# Side-chain swaps in a minibinder against an MmcQ/YjbR family protein

The target is an MmcQ/YjbR family DNA-binding protein from an unclassified Granulicella.

Target sequence: MKIRAGAESEEVLHDVSAYRRLALAMPGAVESSHMGAPDFRINGKIFATLAYGQKGLGTLKLSVEQQAMFLAEAPEYFSAAPGGWGRRGTLVRADAPESVLAGALSTAFHTVLAEQAVKKSVGKKRVAAGKKA

Starting binder: QDIDEDQLKLLLKKLKPLEKATKSKDLRVQFKIAMNFLQMVKEFLEEQRRRGGGGGDDDESEFAAQYQKLLNERAKEIDKQIEAYEKELRQ

In silico complex, binder last:
């Protein structure tokens, strides 16, 4: 077995268990995986991941406005994610206070759920423009 | 049982001064999260009214019912949190 003397302390294990527990506390949330990292889904759609879990970071699917709010209010815990989800990927430190984690995860969960409701209704009722005053 | 638009507006009116008054950053973030959630509820209720409340197929109706139930439960939690914090501020 090779033991590497780490030149980088960033190989220290990060505890993501609180983040994972709080993601799974969302009603109907299920854990799945993508590219070997955990993700968390509601009705088949990802609202959060641990793609950066080895760096101690969760990834949240938020609106642009929600990301801006978290970045403005708590820049010590939140940052914009690179790639993937365009500007919608938001990183959060998994060691943030549990109230911060729960609130951010709830925000992502409800945002993705609301988008699902809108998508289903757009395909059906947008043509009904017969308004009567 | 279901949150209505008047209760929603009341909760938002209560949250705004709490968000401004608190010195705790963690609490301010919690209040902003709550306000963002209630704004999503407001937009959902307005959209449902705009469409005449008509359900689509069974899948659309199930998502709307699931969402409404979750919104009501969360809004009741927010109401309780507001009352608790308002008590704390008066002490």
């Amino acid at each position: 077995m090779k033991i590497r003397a780490g030149a980088e302390s960033e190989e220290v294990l990060h505890d993501v268990s609180a983040y994972r527990r709080l993601a799974l506390a969302m009603p109907g949330a299920v854990e799945s995986s993508h590219m070997g990292a955990p993700d968390f889904r509601i009705n088949g759609k990802i609202f959060a991941t641990l793609a950066y879990g080895q760096k101690g970071l969760g990834t949240l699917k938020l609106s642009v406005e929600q990301q801006a709010m978290f970045l403005a209010e708590a820049p010590e815990y939140f940052s914009a994610a690179p790639g993937g989800w365009g500007r919608r990927g938001t990183l959060v430190r998994a060691d943030a206070p549990e109230s911060v984690l729960a609130g951010a995860l709830s925000t992502a969960f409800h945002t993705v759920l609301a988008e699902q409701a809108v998508k289903k209704s757009v395909g059906k009722k947008r043509v009904a423009a017969g308004k009567k005053a | 049982q279901d949150i209505d638009e008047d209760q929603l507006k009341l909760l938002l009116k209560k949250l705004k001064p709490l968000e401004k008054a608190t010195k705790s950053k963690d609490l301010r973030v919690q209040f902003k999260i709550a306000m963002n959630f209630l704004q999503m509820v407001k937009e959902f209720l307005e959209e449902q009214r705009r469409r005449g409340g008509g359900g689509g197929d069974d899948d659309e109706s199930e998502f709307a019912a699931q969402y409404q139930k979750l919104l009501n439960e969360r809004a009741k939690e927010i109401d309780k949190q507001i009352e608790a914090y308002e008590k704390e501020l008066r002490q």

All structures here are computed rather than measured, as is every verdict on whether a swap strengthens, weakens or preserves binding.

## Glycine 55 to asparagine

Changing binder glycine 55 to asparagine is expected to leave affinity about level with the starting design, which remains the reference. The position lies in a loop, and neither residue makes lasting contact with the target.

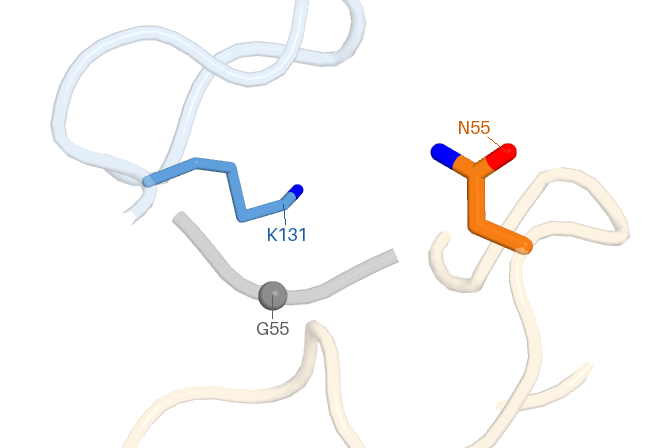
Glycine 55 (gray) to asparagine (orange), with the old binder laid onto the new pose and target Lys131 in blue. Only one of the repeated predictions is pictured each time, with dashes for its possible hydrogen bonds; some don't hold up in repeat predictions, and the text doesn't count them.

## Glutamine 30 to asparagine

In the binder's second helix, shortening glutamine 30 to asparagine is expected to hurt. Both amides rest against target Ser99, but only glutamine hydrogen-bonds to its backbone, probably because of its longer reach. Although new contacts form elsewhere, binder Asn36 also loses target Gln66, and binder Arg28 loses its salt bridge to target Glu73.

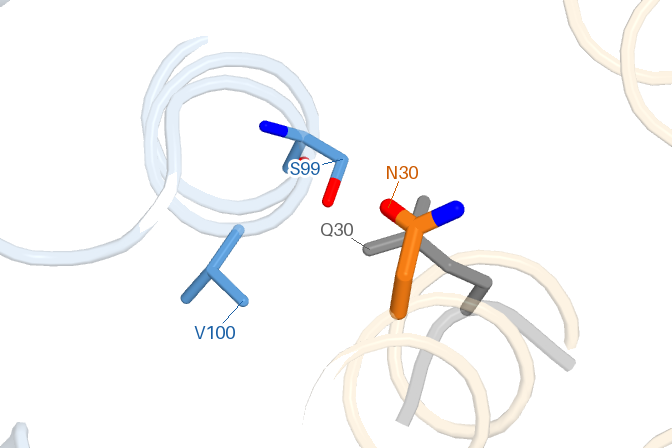
Glutamine 30 to asparagine, beside target Ser99 and Val100.

## Isoleucine 33 to glutamate

Swapping isoleucine 33 to glutamate, a turn further along, is expected to reduce affinity sharply. Glutamate keeps isoleucine's contacts with target Phe70 and Gly103 and adds a hydrogen bond to the backbone of target Ala104. That bond probably cannot repay the cost of stripping water from a charge in such nonpolar surroundings.

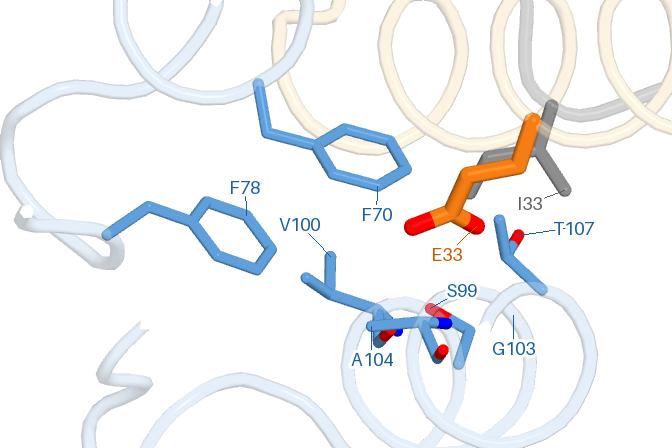
Isoleucine 33 to glutamate, among target residues including Phe70, Phe78, Gly103 and Ala104.

## Tyrosine 67 to methionine

The mutant taking tyrosine 67 to methionine, in the binder's third helix, is expected to hurt badly. Both side chains lie against target Leu113 and Ala114, so the contacts alone do not explain the loss. A broad, rigid ring may cover this surface better than a flexible chain.

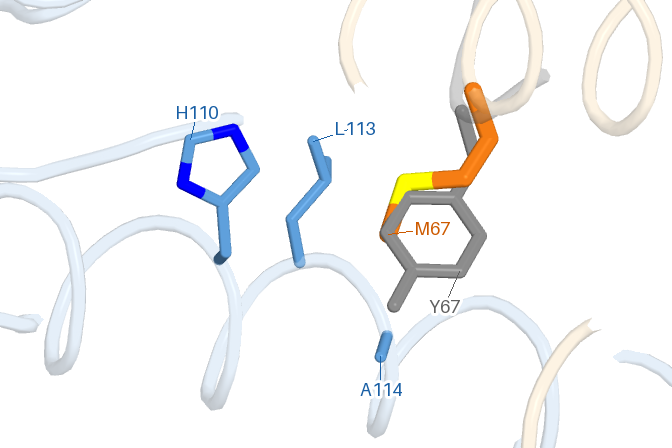
Tyrosine 67 to methionine, with target His110, Leu113 and Ala114.

## Lysine 25 to glutamate

A large drop in affinity is expected from changing lysine 25 to glutamate in the second helix. In the reference, Lys25 forms a salt bridge with target Glu76 and a hydrogen bond to the backbone of target Glu73. The mutant cannot be placed reliably on the target, so repulsion from this acidic patch is a plausible cause but only an inference.

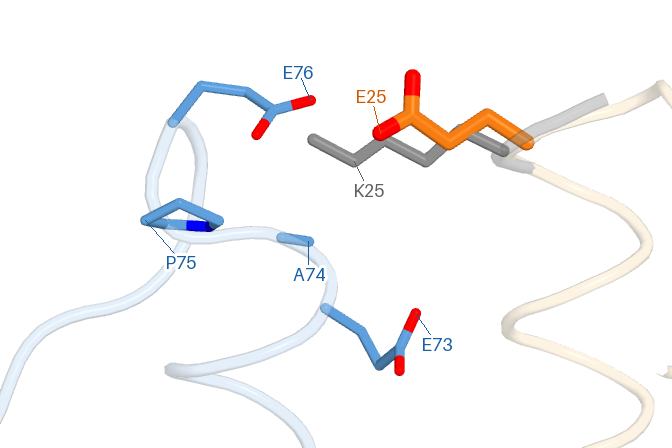
Lysine 25 to glutamate, laid onto the earlier design's pose beside target Glu73, Ala74, Pro75 and Glu76.

## Asparagine 36 to lysine

Turning asparagine 36 to lysine, also in the second helix, is expected to hurt severely. Asn36 sits against target Gln66 and hydrogen-bonds to it, whereas lysine touches target Met69 and pairs with target Glu65. Binder Arg28 also loses its salt bridge to target Glu73. The new ion pair seems a poor exchange for these interactions.

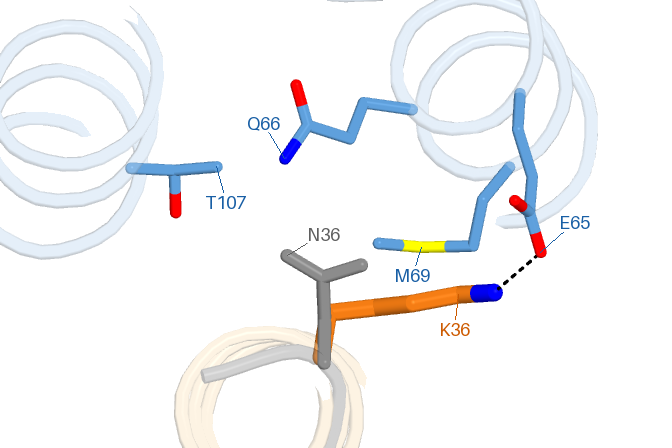
Asparagine 36 to lysine, with target Glu65, Gln66, Met69 and Thr107.

## Leucine 70 to aspartate

In the third helix, the swap of leucine 70 to aspartate is expected to reduce affinity greatly. Leucine lies against target Pro27 and Phe109, and the mutant yields no trustworthy bound arrangement. A carboxylate is probably ill suited to this nonpolar patch.

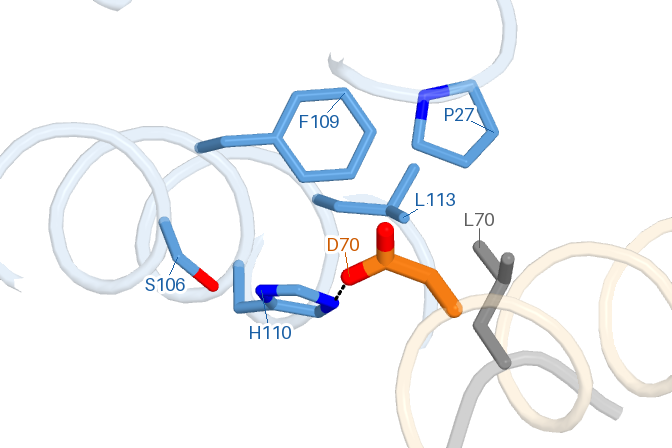
Leucine 70 to aspartate, near target residues including Pro27, Phe109 and Leu113.

## Isoleucine 33 to methionine

Changing isoleucine 33 to methionine in the second helix is expected to enhance affinity, and this mutant becomes the reference. Methionine retains target Phe70 and Gly103 and also reaches Phe78 and Ala104. It appears to fill the hydrophobic site more fully, without the charge that glutamate brings.

Nearby, binder Asp26 gains contacts with target Tyr77 and Val100, and binder Gln30 gains a hydrogen bond to target Ser99. Binder Lys25 gives up its bond to the target backbone.

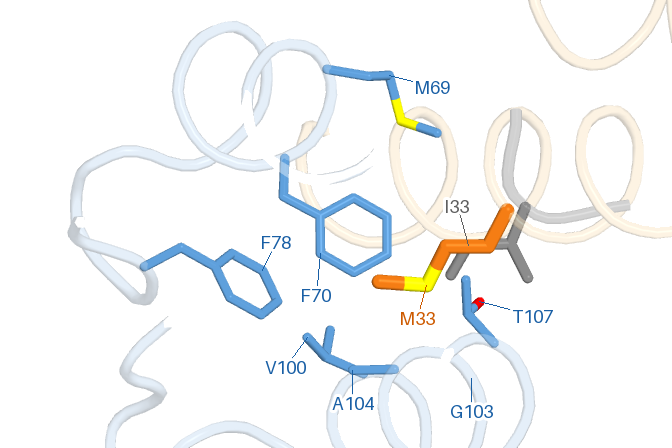
Isoleucine 33 to methionine, among target residues including Phe70, Phe78, Gly103 and Ala104.

## Phenylalanine 63 to aspartate

With Met33 in place, swapping phenylalanine 63 to aspartate in the third helix is expected to hurt. The ring leans on target Lys120, and aspartate forms a salt bridge with the same residue. Lysine offers a hydrocarbon stem as well as a charge, and covering that stem may be worth more than an ion pair that competes with water.

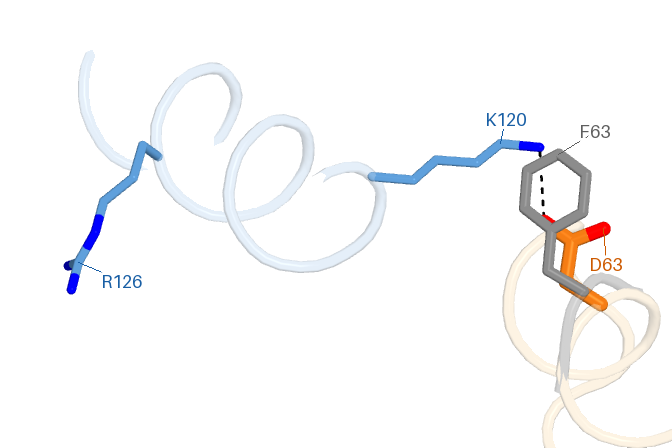
Phenylalanine 63 to aspartate, with target Lys120 and Arg126.

## Phenylalanine 37 to glutamate

Reduced affinity is expected when the second helix has phenylalanine 37 changed to glutamate. The ring's contact with target His110 gives way to a hydrogen bond with target Ser106, and the binder shifts. Some contacts form while others break, including that of binder Phe63 with target Lys120. The ring may help set how the helix sits.

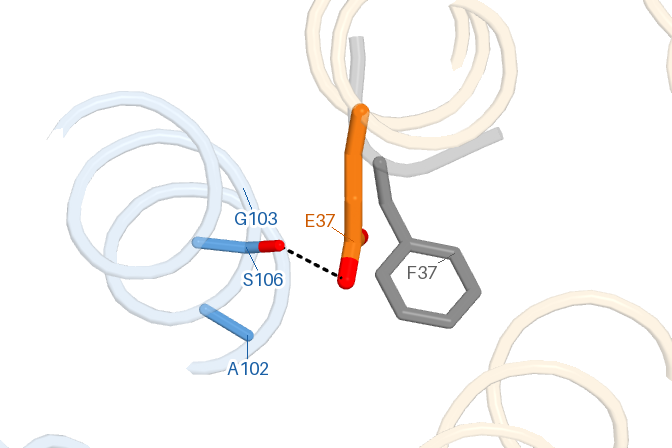
Phenylalanine 37 to glutamate, with the old binder laid onto the new pose near target Ala102, Gly103 and Ser106.

## Leucine 70 to alanine

Trimming leucine 70 to alanine is expected to help, and the swap joins Met33 in the reference. Leucine, by now touching target Pro27 and Leu113, yields to a residue whose backbone hydrogen-bonds to target His110. Other third-helix residues gain contacts: Phe63 with target Asn43, Gln66 with target Leu113, and Tyr67 with target His110.

The small side chain may let the whole helix settle more snugly. Unlike aspartate, alanine adds no charge and strongly favors a helix.

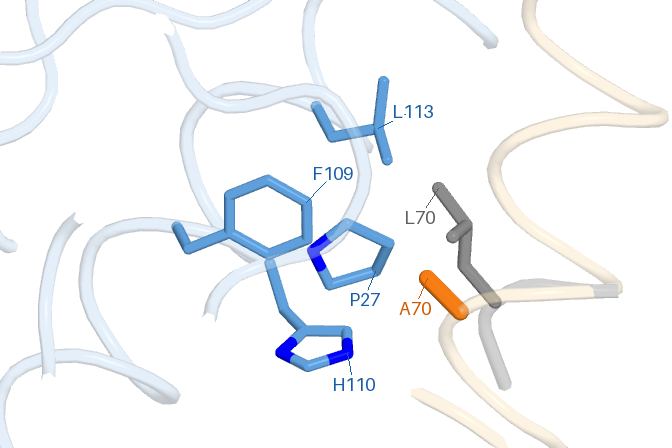
Leucine 70 to alanine, with target Pro27, Phe109, His110 and Leu113.

## Serine 61 to glutamate

Changing serine 61 to glutamate in a binder loop is expected to make little difference, and it is not carried forward. Serine only grazes target Lys120, and glutamate finds no steady partner. A new hydrogen bond between binder Arg74 and target Ser106 brings no evident net benefit.

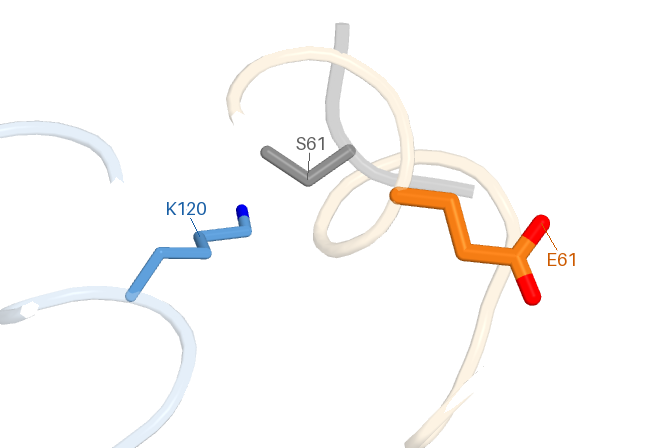
Serine 61 to glutamate, near target Lys120.

## Methionine 35 to isoleucine

The second-helix swap of methionine 35 to isoleucine is expected to reduce affinity steeply. Neither residue keeps contact with the target, so direct interactions offer no explanation. Elsewhere, binder Tyr67 and Arg74 lose target Ala117 and His110 respectively, while binder Asp59 meets target Lys120. Isoleucine branches close to the backbone and may disturb the binder's own packing.

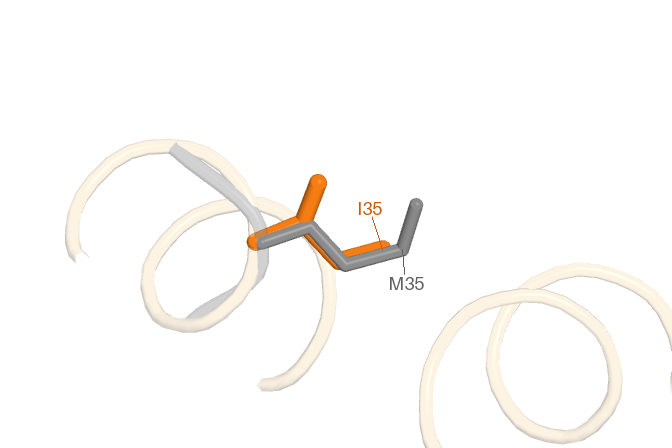
Methionine 35 to isoleucine, with no target residue close enough to be drawn.

## Asparagine 36 to serine

Shrinking asparagine 36 to serine in the second helix is expected to hurt. Asparagine hydrogen-bonds to target Gln66 and rests on target Met69, while serine merely brushes them. Since lysine also loses the Gln66 bond, the site seems to suit the length and geometry of asparagine's amide.

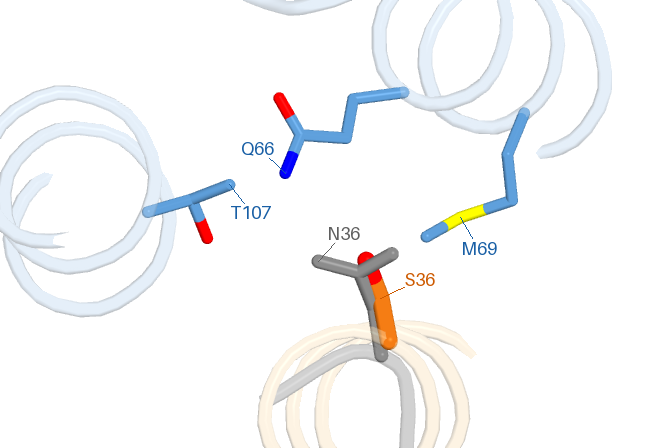
Asparagine 36 to serine, with target Gln66, Met69 and Thr107.

## Glutamine 66 to aspartate

Swapping the binder's own glutamine 66 to aspartate, in the third helix, is expected to hurt greatly. Glutamine hydrogen-bonds to target Asn43 and lies against target Leu113, and aspartate holds neither. Its neighbors rearrange too: despite some new contacts, binder Ala70 loses its bond to target His110 and binder Tyr67 leaves target Ala117. Aspartate is probably too short, and its charged side chain cannot donate a hydrogen bond.

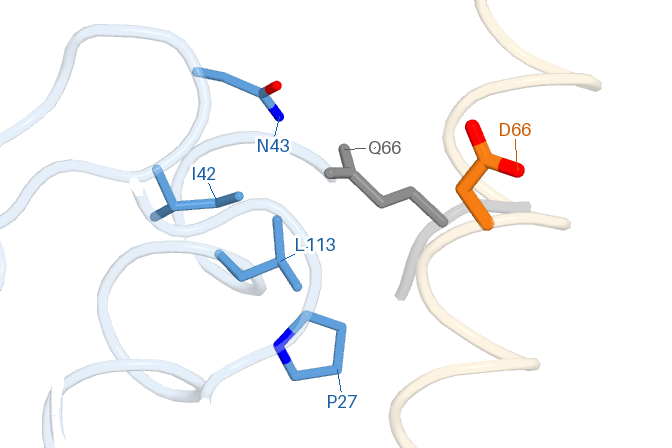
Glutamine 66 to aspartate, with target Pro27, Ile42, Asn43 and Leu113.

## Arginine 51 to glutamate

Affinity is expected to stay about the same on changing arginine 51 to glutamate, late in the second helix, so the reference stands. Arginine touches and hydrogen-bonds to target Ser121, whereas glutamate makes no lasting contact. That interaction apparently contributes little.

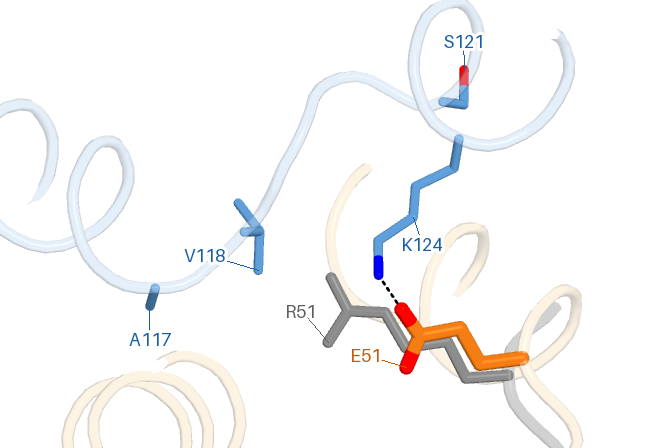
Arginine 51 to glutamate, with target Ala117, Val118, Ser121 and Lys124.

## The final design and what the target wants

The best design carries isoleucine 33 to methionine and leucine 70 to alanine. Together they are expected to enhance affinity greatly over the start, and the interface is predicted with confidence.

Final binder: QDIDEDQLKLLLKKLKPLEKATKSKDLRVQFKMAMNFLQMVKEFLEEQRRRGGGGGDDDESEFAAQYQKALNERAKEIDKQIEAYEKELRQ

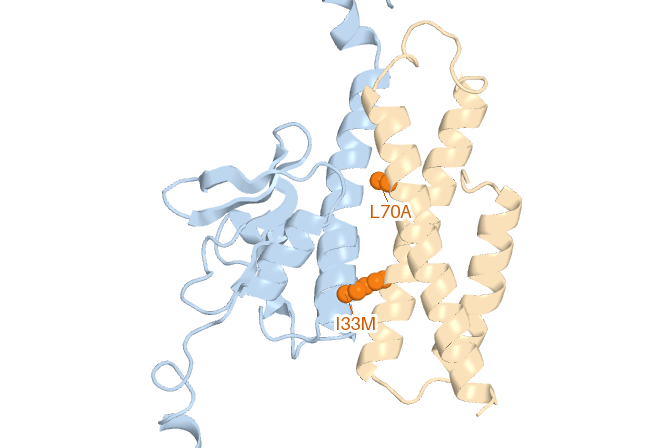
The whole final complex, with the target pale blue, the binder pale orange and the side chains that differ from the start as orange spheres.

The predictions favor an interface carried by two binder helices. On the second helix, they favor a long, flexible nonpolar side chain at 33, reaching target Phe70 and Phe78, and an aromatic ring at 37 against target His110. Around these, the preferred polar residues are Lys25 opposite target Glu76, Gln30 at target Ser99 and Asn36 at target Gln66.

On the third helix, they favor aromatic rings at 63 and 67, the latter spanning target His110 to Ala117, a glutamine at 66 that reaches target Asn43, and a small, uncharged residue at 70. Binder positions 51, 55 and 61 tolerate the swaps tried, while Met35 is best retained despite making no steady target contact.

The predictions disfavor acidic residues at binder positions 25, 33, 37, 63, 66 and 70, and shorter replacements for the interface amides. They also disfavor trading a well-fitted side chain for a charged one, even when it brings a new salt bridge or hydrogen bond.